A binder at this site faced a mixed chemical problem: an exposed strand edge, with backbone groups available for hydrogen bonding, lay beside helices rich in nonpolar side chains. The target was the reverse transcriptase/retrotransposon-derived protein RNase H-like domain-containing protein of Cnephaeus nilssonii, and the binder was a 64-residue minibinder. All structures and binding outcomes here were computer predictions, not measurements.

Target sequence: MSKSRWTLSLSRIEAILRIPMPTTKKQIREFLGVVGYCRLWIPGFAEIAKPLYSSTGGTQPLNWTKVEQRAFEELKKALISAPALALPDITKPFHLYMSEVRGIAKGVLTQTLGPWKRPVAYLSKRLDPVAAGWPACLQAVAATALLVKEADKLTLGQELALTTPHAVEALLRGAPE

Starting binder: QYIIETKKQKIILTFTGPSPKPFSEEDIKKGDKVGVKGLSELLNDKSKTYDEKIVEVYELLLNQ

Co-folded model of the target and the binder:
Amino acid sequence: MSKSRWTLSLSRIEAILRIPMPTTKKQIREFLGVVGYCRLWIPGFAEIAKPLYSSTGGTQPLNWTKVEQRAFEELKKALISAPALALPDITKPFHLYMSEVRGIAKGVLTQTLGPWKRPVAYLSKRLDPVAAGWPACLQAVAATALLVKEADKLTLGQELALTTPHAVEALLRGAPE
Amino acid sequence: QYIIETKKQKIILTFTGPSPKPFSEEDIKKGDKVGVKGLSELLNDKSKTYDEKIVEVYELLLNQ
Repeated sequence: MSKSRWTLSLSRIEAILRIPMPTTKKQIREFLGVVGYCRLWIPGFAEIAKPLYSSTGGTQPLNWTKVEQRAFEELKKALISAPALALPDITKPFHLYMSEVRGIAKGVLTQTLGPWKRPVAYLSKRLDPVAAGWPACLQAVAATALLVKEADKLTLGQELALTTPHAVEALLRGAPE
Repeated sequence: QYIIETKKQKIILTFTGPSPKPFSEEDIKKGDKVGVKGLSELLNDKSKTYDEKIVEVYELLLNQ
């Protein structure tokens, strides 16, 4: 009996692997667009890609260092190691396990298949610069909202269980007594 | 632990980590400058319990 699977096509993976090291900001943006199409299969995509996104910003000339080179290679490595995903089943509840660290929200969206939880998608998003300046408690809530909105594209309004390590108690002036 | 009802879905929220430290009046002031309509009023509403505020903060941001 075959399992339902949602996998990246081999031809798409091979095409991305053949992309040479970028030498301009435009080429970096092009690479990010192409590999970003595959982000559901890449755990922590936003975290890995952060140095590349940062290098395209501002008005300064491109400064390609080992940090950028490592991020470029890491994204390709992640595609080679991309796990299979279960097909989303909108008739059943979803579960999102997530965290936020330093303005990057990341998580895995799962559903139960028999006794096992199977990943359906890996989600990651960077908070915009305005939210990144918020108090940590608000950043955690914003990160949650951001990933829930990304998950909506797959859950389509179905019930969502959400597990996160952060509480918003500091926002409410509540120290546990 | 918490049930959050948005326009689109029911969300069941569970926290697994320790509580963060309390924030200062400066943190509240920064929240005022955050630019989310209604957030400052909600955080300062003394008629609401702690659990009600948690639910409402998430509802506010999820419905943005």

Residues numbered up to 64 belong to the binder, and higher numbers to the target. At the start, the binder's second strand paired with target L160, L162 and T164, while its third helix lay against the target helices.

The first design carried L61->F, in the third helix, and was predicted to be a stronger binder than the starting sequence. Leucine had touched only target V141, whereas phenylalanine also reached W134 and A142, probably covering this nonpolar patch more fully. Binder Q64 gained a backbone hydrogen bond to K149 as well. The mutation was kept.

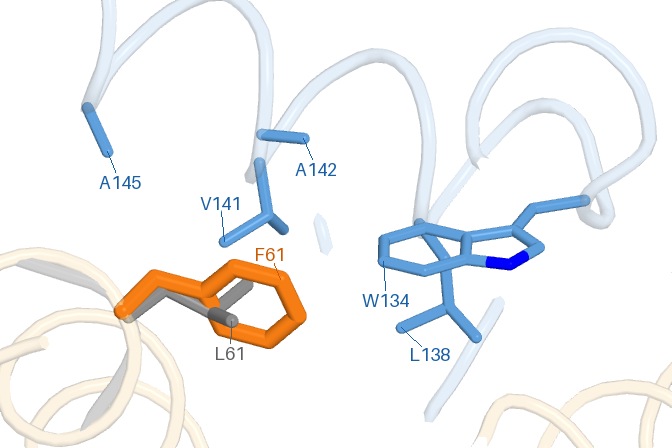
L61->F beside target W134, V141 and A142, with the old side chain gray, the new one orange and target residues blue. Only one of the repeated predictions is pictured each time, with dashes for its possible hydrogen bonds; the discussion ignores those that don't recur across predictions.

In this binder, Y50->K left predicted binding about the same. The tyrosine, also in the third helix, had no persistent partner, while lysine lay against target L172 and formed salt bridges with E169 and E177. Such pairs may barely repay the cost of shedding water, and the Q64 hydrogen bond was lost. Y50 stayed.

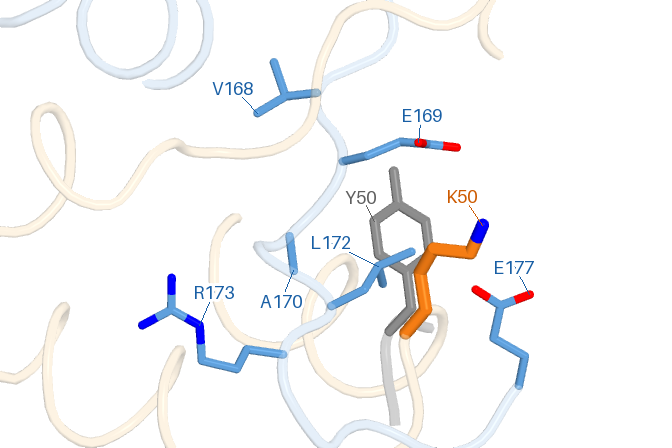
Y50->K with target E169, L172, R173 and E177.

The computed outcome of S19->P was flat against the best design so far. Neither residue made lasting contact with the target from this loop position, and the mutation was set aside.

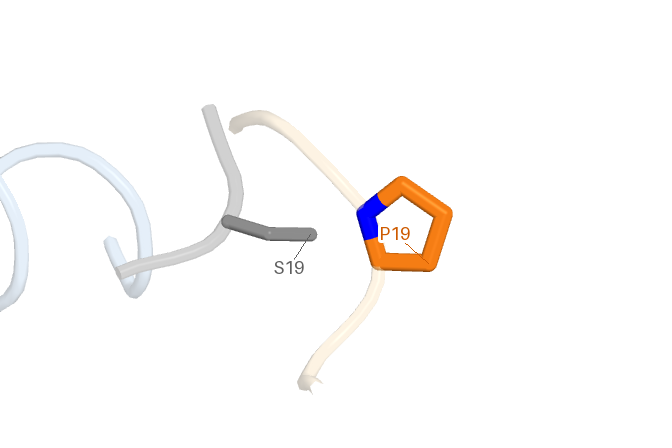
S19->P, with the old binder overlaid on the new pose and no target residue near enough to draw.

Together, I12->N, V34->I and F61->L were a large step backward in predicted binding. N12 preserved the strand pairing and hydrogen-bonded to target E159, but loop residue I34 lost L138, and L61 lost A142. Undoing the earlier gain at position 61 plausibly contributed, although the three effects were not separated.

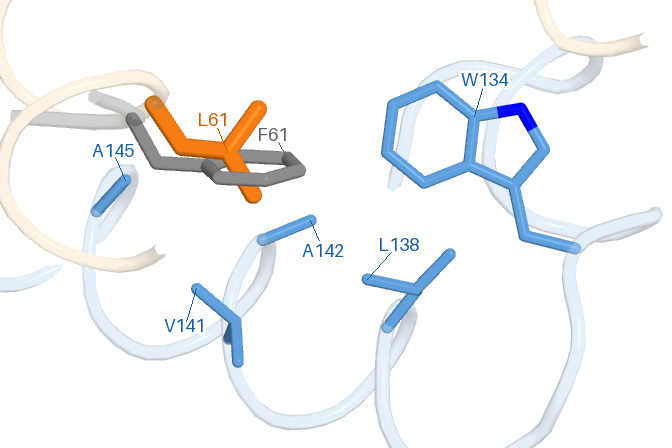
F61->L with target W134, L138, V141 and A142.

Y58->L made the binder engage the target about equally well in the model. Leucine retained the third helix's contacts with target V141 and T144 and added A145, suggesting that a smaller nonpolar group could stand in for the ring. The best design so far still carried only L61->F.

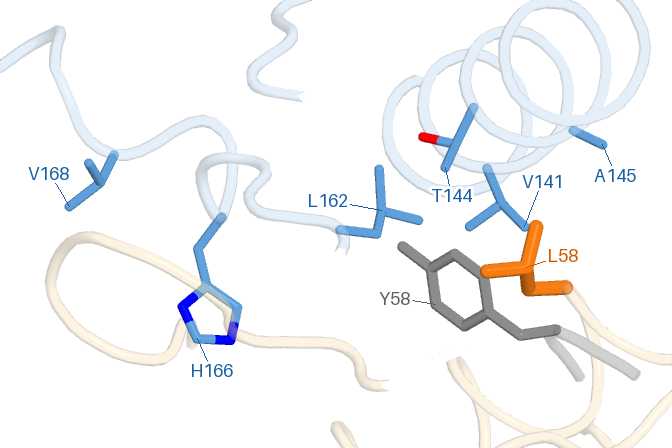
Y58->L with target V141, T144 and A145.

The design combining Q9->F, F15->M and Y50->K was a weaker predicted binder than the best design so far. On the pairing strand, F9 gave up glutamine's hydrogen bond to the target Q158 backbone and lay against V148, K149 and D152, while M15 kept H166 but lost T164. K50 formed a salt bridge with E177. Since Y50->K alone had been neutral, the strand mutations were the likelier cause.

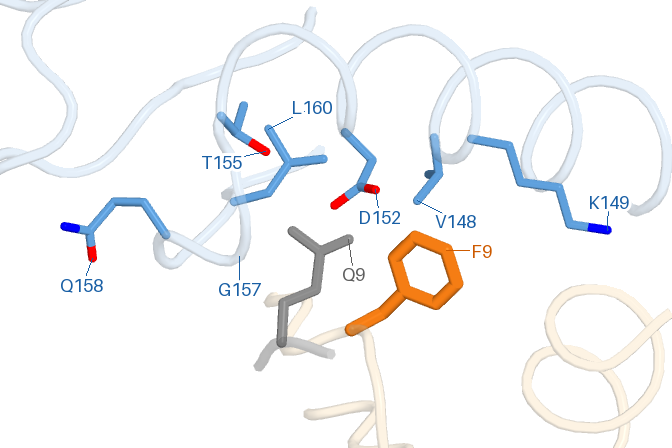
Q9->F with target V148, K149, D152 and Q158.

Introducing K10->F, D27->I and V57->F sharply reduced predicted binding. K10 had paired with target L160 through its backbone, D27 in the first helix had grazed P135, and V57 in the third had rested on V141. The new complex could not be modelled reliably, so its contacts offered no explanation.

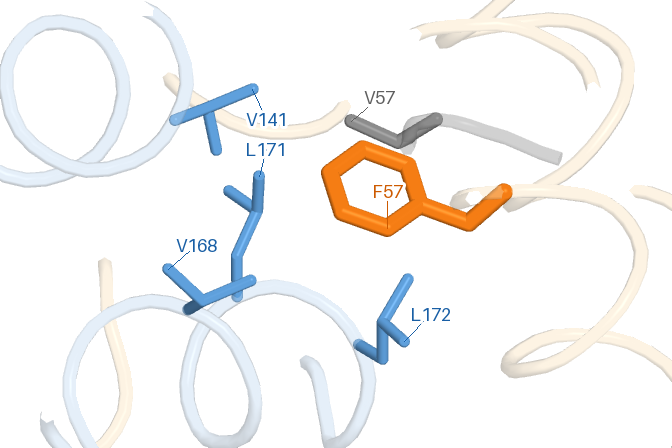
V57->F with target V141, V168, L171 and L172.

For F15->Y, the computed outcome was strongly negative against the best design so far. Phenylalanine had sat against target T164 and H166, whereas tyrosine met V168 instead. The added hydroxyl may have lacked room or a hydrogen-bonding partner, displacing the ring from its seat.

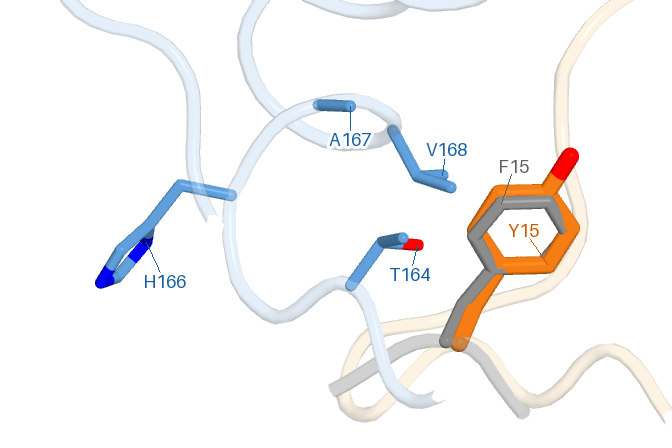
F15->Y with target T164, H166 and V168.

In terms of predicted binding, F61->V fell far behind the best design so far. The ring had spanned target W134, V141 and A142, and no dependable placement emerged for the valine design. A short, beta-branched residue might both reach this patch poorly and weaken the helix. F61 remained.

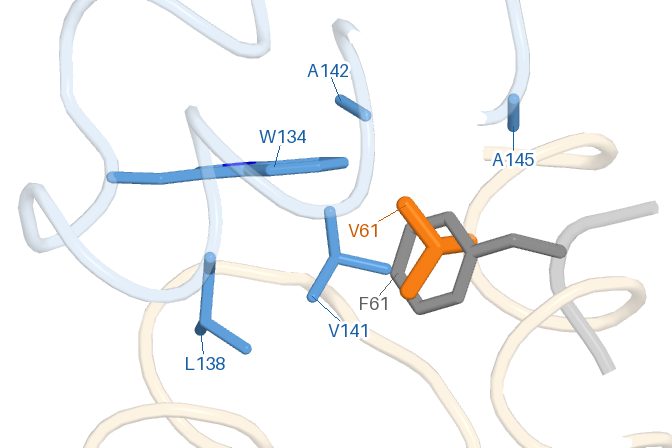
F61->V with target W134, V141 and A142.

T16->S, S19->P and G31->L together made the binder bind better in the prediction. S16 kept its backbone pairing with target T164 and extended it to H166. P19 only brushed H166, but neighboring P20 gained A167 and E169. In the first helix, L31 settled against P135, where glycine had merely skimmed L138. S19->P had been neutral alone, so longer pairing, new nonpolar packing or their interplay with proline could have accounted for the gain. All three were carried forward.

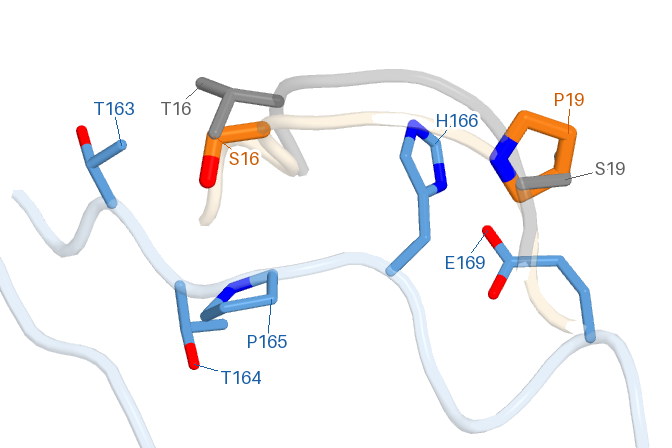
T16->S and S19->P with target T164, P165, H166 and E169.

Set against this new best design so far, the one with Q9->A, F15->Y and L31->G was a much weaker predicted binder. A9 lost the hydrogen bond to target Q158, Y15 lost T164, and G31 gave up P135. The pairing of S16 with H166 also disappeared. F15->Y had been very damaging alone and may have explained much of the drop.

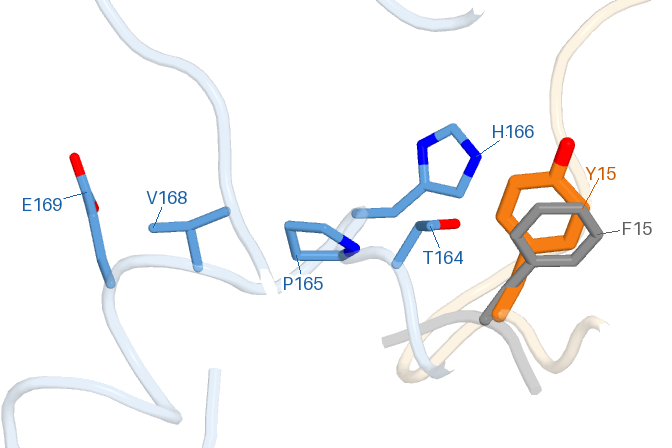
F15->Y with target T164, P165, H166 and V168.

L39->N, in the second helix, reduced predicted binding. Both side chains touched target L138, so the contact survived while its chemistry changed. An amide pressed against leucine probably lost water without gaining a hydrogen bond in return. Binder V34 also lost its hold on L138, and the mutation was dropped.

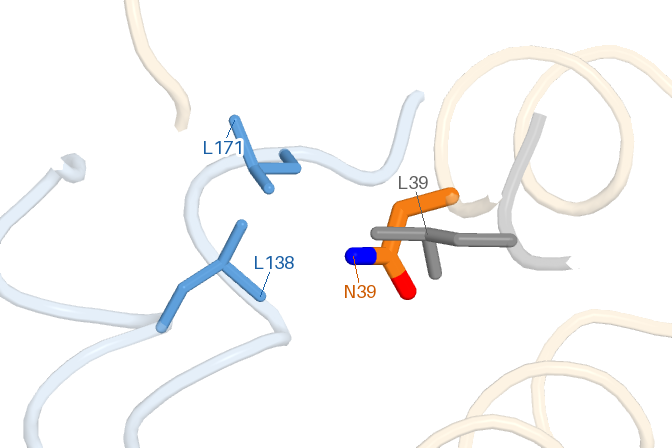
L39->N with target L138 and L171.

The computed effect of I12->Y, L13->S and L31->E was heavily negative relative to the best design so far. The original side chains had rested on target E159, L162 and P135, respectively. Making both leucines polar could have removed useful packing, but the resulting complex was too uncertain to show which mutation mattered.

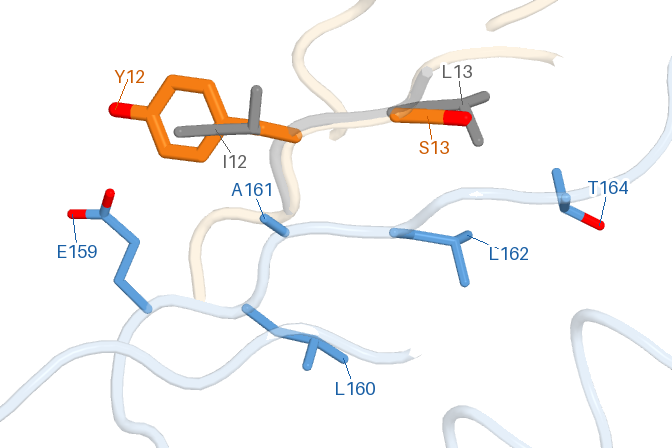
I12->Y and L13->S with target E159, L160, L162 and T164.

Y50->K, F61->I and L62->V amounted to neither a gain nor a loss in predicted binding. K50 kept target L172 and traded R173 for E169. I61 retained only V141, and V62 kept A145 but lost V148, which binder I11 picked up. The contacts did not explain why losing F61 was tolerated here. The accompanying or previously adopted mutations may have compensated, so the ring was not indispensable. None of the three was kept.

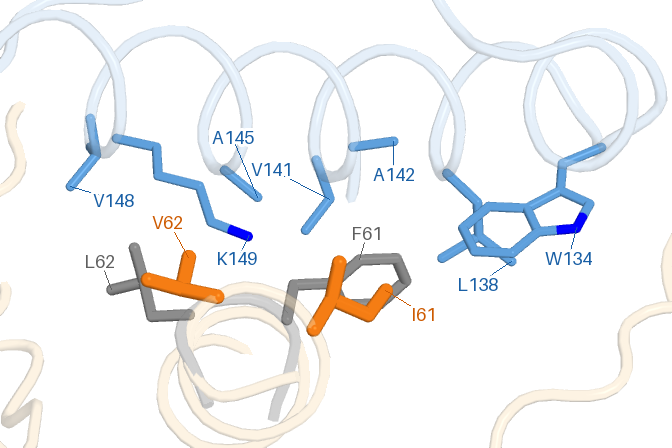
F61->I and L62->V with target W134, V141, A145 and V148.

With S16->F, E25->K and Y50->F, the binder was expected to bind much like the best design so far. F16 preserved the backbone pairing and added packing against target T163, T164 and P165. Position 25 stayed without a stable partner, and F50 kept L172 and R173 while adding E169. The extra contacts brought no net benefit, and these mutations were not adopted.

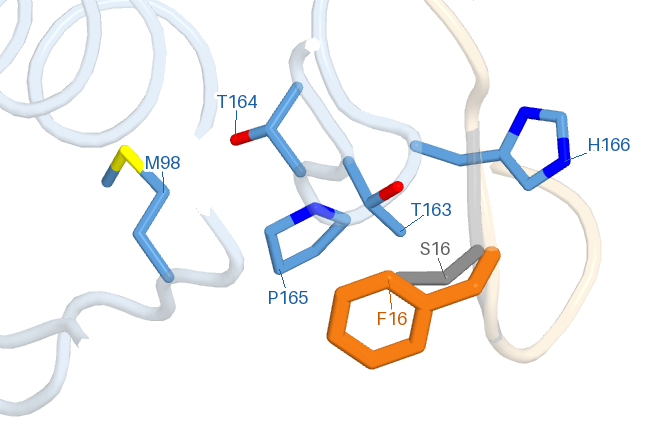
S16->F with target T163, T164, P165 and H166.

The best design overall carried T16->S, S19->P, G31->L and L61->F. It had a confidently modelled interface and was predicted to bind far better than the start.

Final binder: QYIIETKKQKIILTFSGPPPKPFSEEDIKKLDKVGVKGLSELLNDKSKTYDEKIVEVYELFLNQ

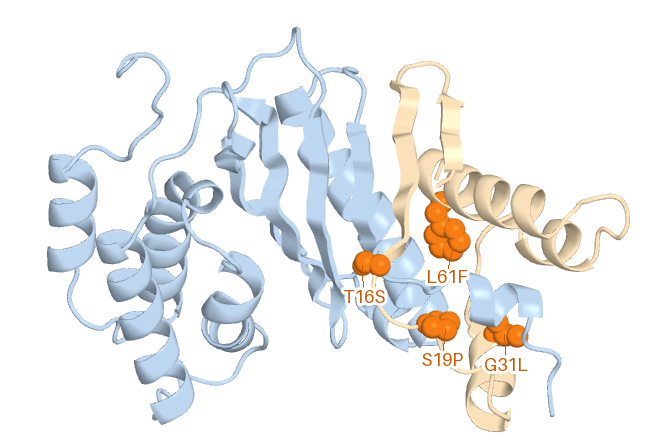
The final complex, with the target pale blue, the binder pale orange and the side chains that differ from the start as orange spheres.

The predictions favored a binder whose residues 10, 12, 14 and 16 paired through their backbones with the target from L160 to H166, with phenylalanine at 15 seated against T164 and H166. Nonpolar side chains covered the adjoining surface, notably phenylalanine at 61 over W134, L138, V141 and A142, and leucine at 39 on L138. Glutamine at 9 and leucines at 13 and 31 also appeared useful, though they were tested only in combinations. Position 50 tolerated lysine or phenylalanine, and 58 tolerated leucine, without gain. The predictions argued against tyrosine at 15, asparagine at 39, and valine or leucine at 61, where isoleucine was tolerated in the one combination tried.